An aspartate on a helix of the target, a GNAT family acetyltransferase, gave this site its character: a negative charge about one turn from a hydrophobic isoleucine, with loops rich in asparagine and lysine nearby. An 86-residue minibinder lay across this surface on two helices.

The target sequence was: MKIRRANKDDIDGLNILLYQVHGVHVNGRPDIFKKGEKKFSDKELKELLKDDTKPIFVATDENNNILGHCFCVFREVKNDKSLCDRKVLYIDDLCVDKNIRNSGIGKKLYEYVLNFAKENNFNSVTLEVWNFNGSALKFYEKIGFLPLKTLMEKQI

The starting binder, which served as the first reference, was: GLSPEEELEYENEQELLPAIIAAINRKIALLPEVKEEYAEAIRAGASPEEIEEARERVKSTKGQIVNLKRLARLAAARIEDYERRR

All structures and outcomes here were computed by a predictive model, and none was measured at the bench. Each candidate was a mutation of the reference, the best binder so far.

The first candidate, S60->N in helix 2, was about as likely to bind as the reference, by the model. Like the serine, the asparagine rested against target N63. Binder K59 gained hydrogen bonds to target N63 and the backbone of E62, but these brought no clear benefit, and serine stayed.

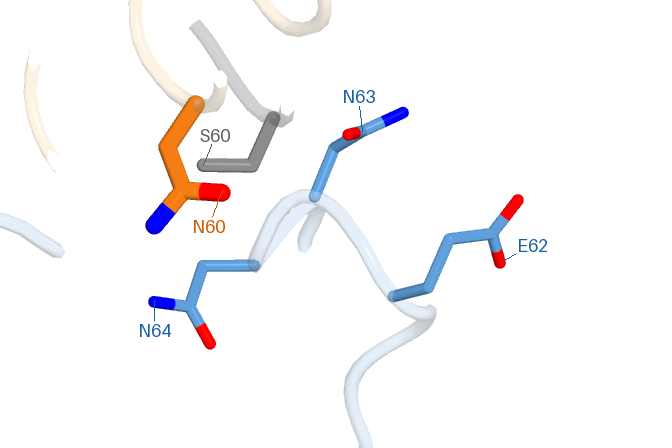
S60->N is shown with the old side chain in gray, the new one in orange and target E62, N63 and N64 in blue. Each close-up shows one of several predicted models, with close polar atoms joined by dashes; the description keeps to bonds found in a majority of the models.

L68->Q, further along helix 2, left the predicted chance of binding essentially unchanged. The leucine had only grazed target I16, and the glutamine found no lasting contact, so there was probably little to lose.

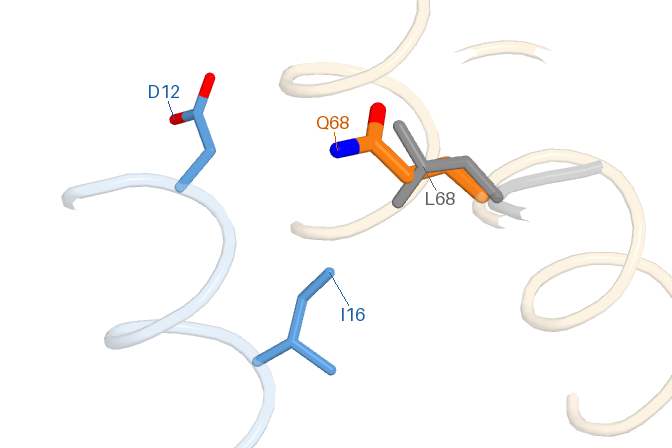
L68->Q is shown beside target D12 and I16.

With N12->Y in helix 1, the model judged binding less likely. The asparagine had hydrogen-bonded to target N27 and the backbone of G23. Tyrosine kept the G23 bond, added one to the backbone of target Y19 and spread over Y19, Q20, H22 and G23. However, the N27 bond disappeared, and binder E11 stopped packing against target K35. A compact polar side chain apparently suited this spot better than a broad ring.

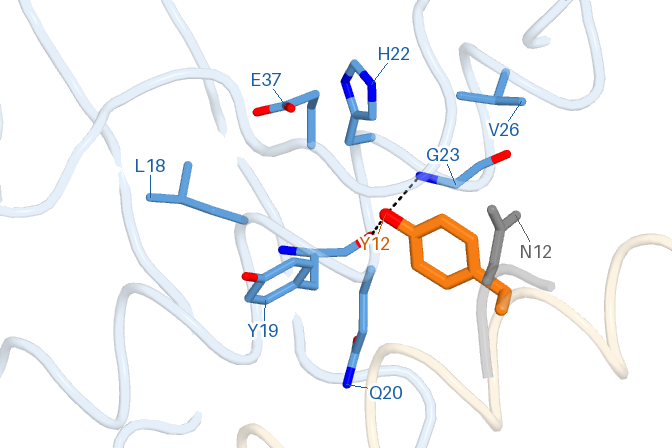
N12->Y appears among target residues including Y19, Q20, H22 and G23.

R26->Q, also in helix 1, lowered the predicted likelihood of binding. Arginine had formed a salt bridge with target D12, whereas the shorter, neutral glutamine hardly reached it. The likely cost was giving up that interaction with nothing in return.

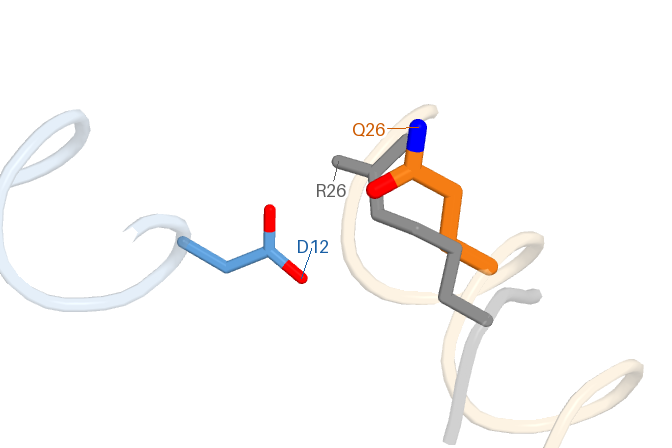
R26->Q is drawn with target D12.

The candidate carrying A23->Y was less likely to bind, by the model. This helix 1 alanine sat against target D12, and tyrosine extended the contact to N15 and I16, hydrogen-bonding to N15. Those gains did not explain the decline, although a rigid ring may have been awkward where the helices approached closely.

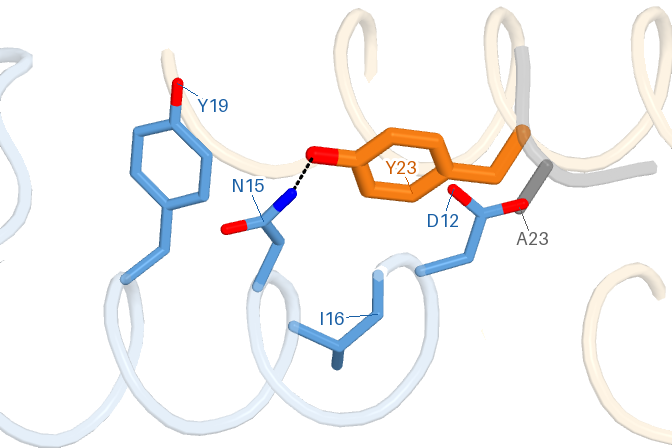
A23->Y is shown with target D12, N15, I16 and Y19.

E13->Y in helix 1 made binding less likely in the prediction. A salt bridge to target K98 gave way to a hydrogen bond and packing against the same lysine. Binder R78 also moved away from the like charge of K98 and lost its hydrogen bond to target N99. The glutamate's negative charge may have helped hold these two basic side chains in place.

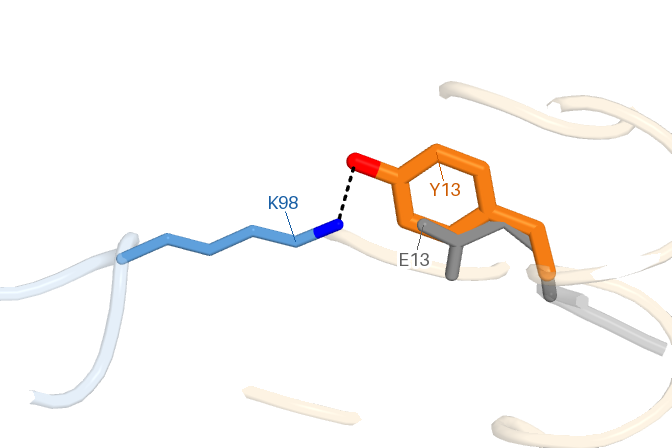
E13->Y appears beside target K98.

L68->F made the binder more likely to bind, by the model, and this candidate became the reference. Where leucine had merely brushed target I16, phenylalanine packed against both I16 and D12. Its larger, flat ring plausibly filled a gap between helix 2 and the target helix, giving the isoleucine a hydrophobic partner.

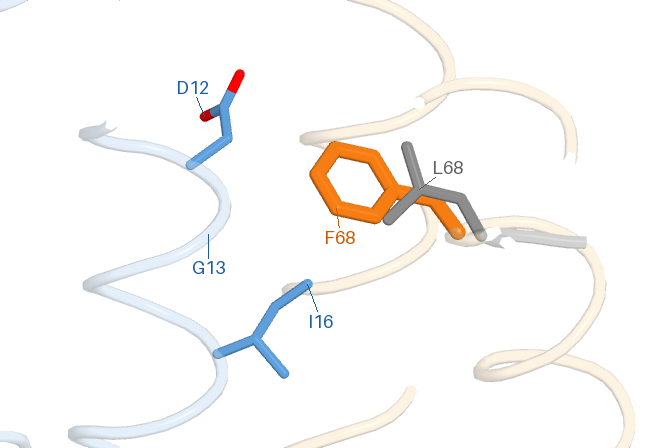
L68->F is drawn with target D12, G13 and I16.

On that background, L71->F reduced the modelled chance of binding. The leucine, one turn along helix 2, had touched target I16 and N99. Phenylalanine lay against target D97 and N99 instead, and binder F68 lost its own contact with I16. Uncovering that hydrophobic side chain was a likely cause, and leucine was retained.

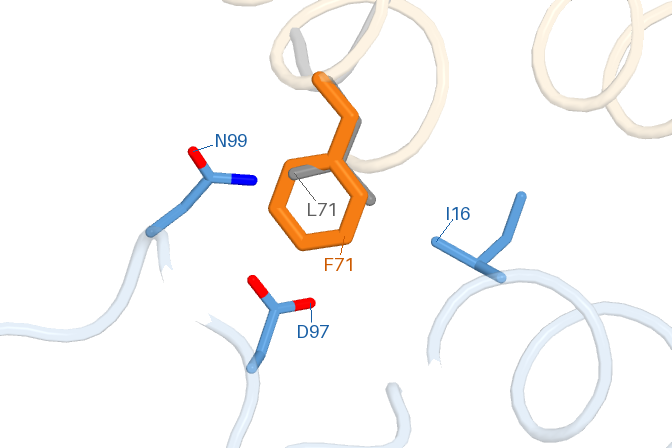
L71->F is shown with target I16, D97 and N99.

The model rated R26->H more likely to bind, so it joined F68 in the reference. Histidine replaced the salt bridge to target D12 with a hydrogen bond and close packing, while neighbouring binder K27 took up a salt bridge to that aspartate. Binder L16 also gained contact with target Q20. Unlike glutamine, histidine seemed to engage D12 well while its neighbour supplied the charge, though glutamine had been tested before F68 was present.

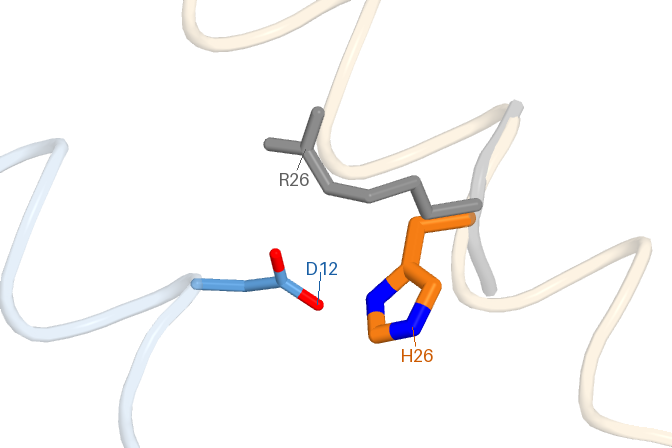
R26->H appears beside target D12.

A23->V came out less likely to bind than this new reference, by the model. Valine kept the contact with target D12 and reached I16, but binder K27 lost a hydrogen bond to the backbone of target D9. A side chain branched so near its own backbone may have nudged the helices apart.

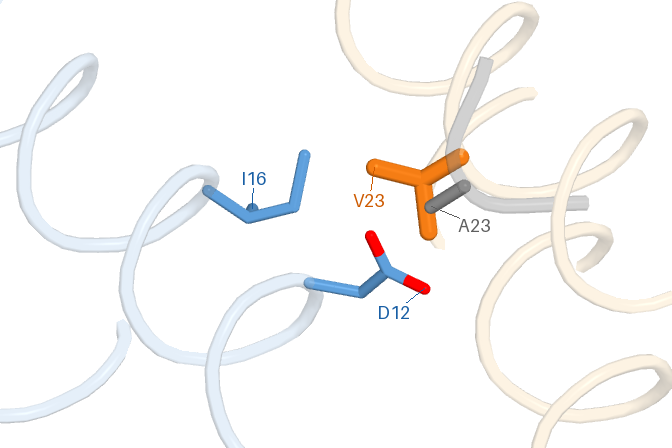
A23->V is drawn with target D12 and I16.

With A23->I, predicted binding became far less likely. Isoleucine touched the same target residues as valine and cost the same K27 hydrogen bond. In addition, packing was lost between binder H26 and target D12, and between binder L16 and target Q20. The larger branched side chain appeared to disturb the seating of helix 1 over several turns.

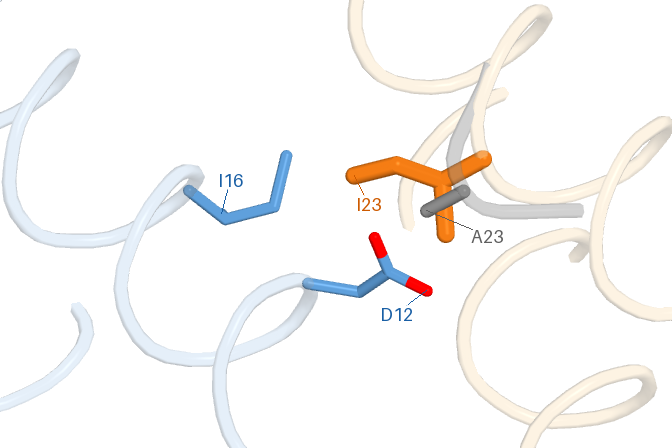
A23->I is shown with target D12 and I16.

L8->N, near the start of helix 1, made no appreciable difference to the modelled likelihood of binding. Either side chain rested on target N27, suggesting that this polar edge had no particular need for a hydrophobic partner. The reference kept its leucine.

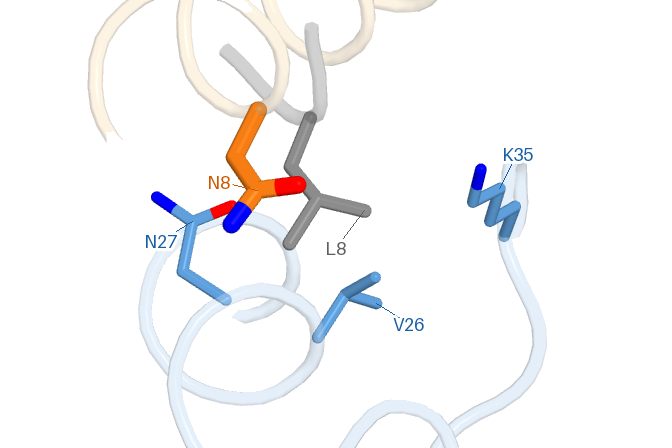
L8->N appears with target V26, N27 and K35.

S60->N, now tried alongside F68 and H26, left binding about as likely as before in the model. Asparagine touched target N64 as well as N63, binder K59 again bonded to target E62 and N63, and binder Q64 gained a hydrogen bond to the backbone of target N64. Such bonds may only have replaced ones made to water, and the mutation was not kept.

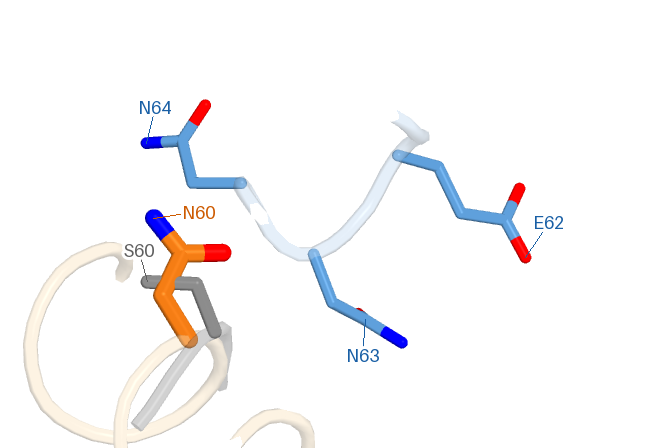
S60->N is drawn beside target E62, N63 and N64.

By the model, A23->R was neither more nor less likely to bind, so alanine remained. Arginine lay along target D12, N15 and I16 and formed salt bridges with D12 and D42, but approached the positive K38. Elsewhere, binder R57 met target D9 while nearing the like charge of K8, binder S60 bonded to target N64, and binder Q64 lost its bond to the backbone of target N63. Size alone was therefore no bar at this position; flexibility and salt bridges may have offset the costs.

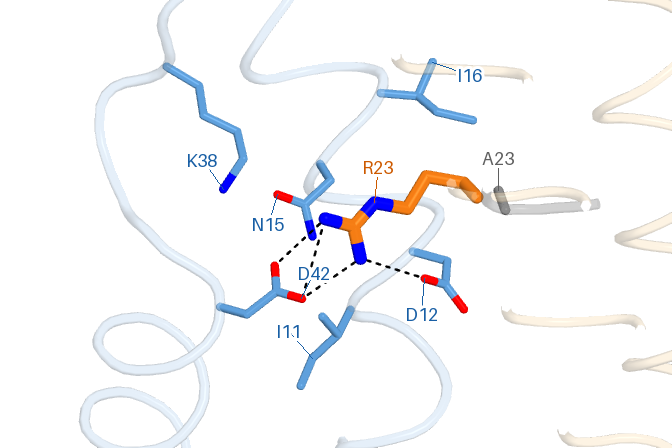
A23->R is shown among target residues including D12, N15, I16, K38 and D42.

Q64->N in helix 2 raised the predicted likelihood of binding and was carried into the reference. Shorter by one methylene, asparagine preserved the hydrogen bond to the backbone of target N63 and added one to N65. Binder S60 traded packing on target N63 for a hydrogen bond to target N64, and binder R57 drew near the like charge of target K8. The shorter amide probably matched the spacing of this loop better.

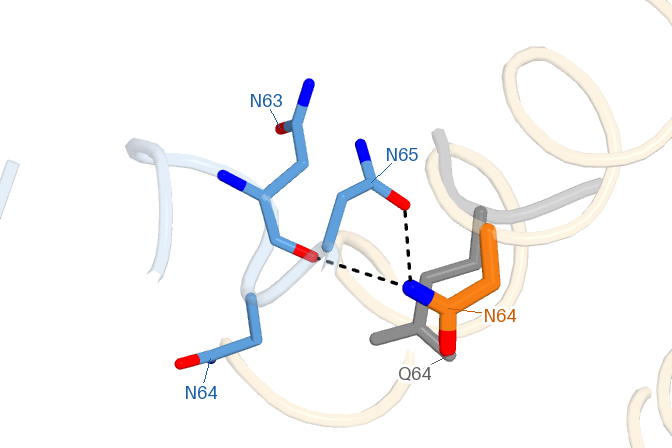
Binder Q64->N appears with target N63, N64 and N65.

For N67->Y, a turn further on, the computed chance of binding held roughly level. Tyrosine leaned on target N65 as asparagine had, while binder E11 lost its packing against target K35. The ring found no new partner and was not adopted.

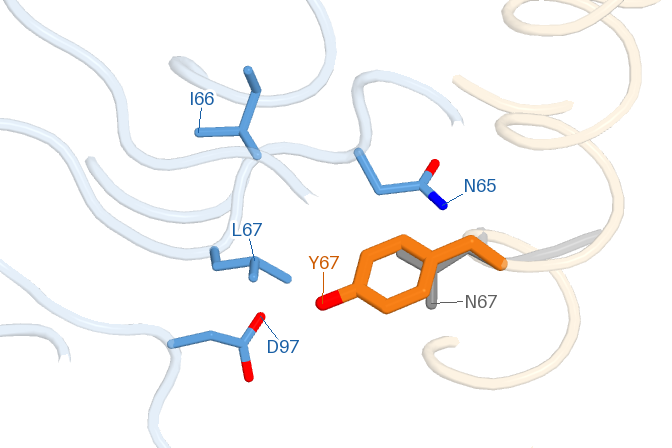
N67->Y is drawn with target N65, I66, L67 and D97.

F68->W gave a candidate that the model found less likely to bind. Tryptophan covered target D12, G13 and I16, just as phenylalanine did in the reference. Along helix 2, however, binder N64 lost its bond to the backbone of target N63, and binder L71 and L74 came off target I16 and N99, respectively. The bigger ring seemed to overfill the space at its neighbours' expense.

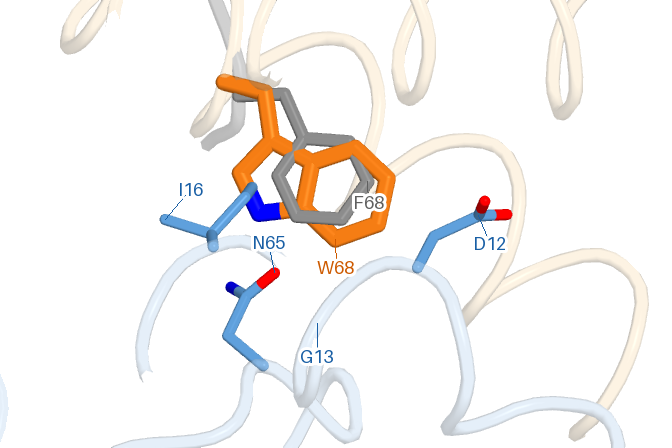
F68->W is shown with target D12, G13, I16 and N65.

The best design overall was R26->H + Q64->N + L68->F. By the model, it was far more likely to bind than the start, and its interface was predicted with confidence.

Its sequence was: GLSPEEELEYENEQELLPAIIAAINHKIALLPEVKEEYAEAIRAGASPEEIEEARERVKSTKGNIVNFKRLARLAAARIEDYERRR

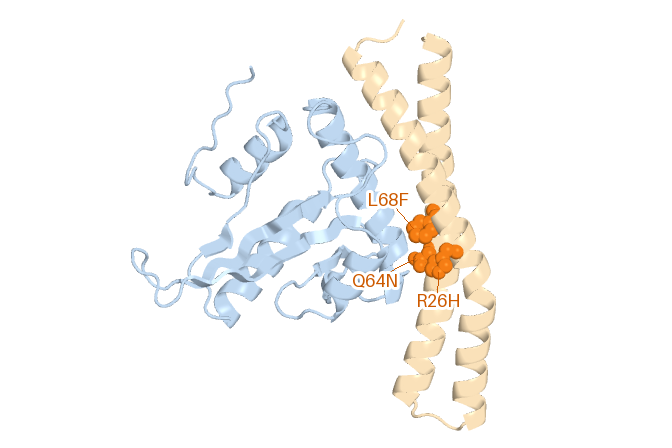
The whole final complex is shown with the target in pale blue, the binder in pale orange and the side chains that differ from the start as orange spheres.

Taken together, the predictions favored a binder fitted closely around target D12 and I16. On helix 1, that meant histidine at 26 beside K27, giving the aspartate both hydrogen bonding and a countercharge, with a small alanine at 23, where arginine was also tolerated. On helix 2, it meant phenylalanine at 68 and leucine at 71 to cover the isoleucine. Around that centre, they favored well-matched polar side chains: asparagine at 12 for target G23 and N27, glutamate at 13 for target K98, and asparagine at 64 for target N63 and N65. Binder positions 8, 60 and 67 were indifferent to the mutations tried.

The predictions disfavored valine, tyrosine and especially isoleucine at binder position 23, glutamine at 26, tyrosine at 12 or 13, phenylalanine at 71 and tryptophan at 68. Extra bulk tended to count against a candidate when it cost other binder residues the contacts they already had.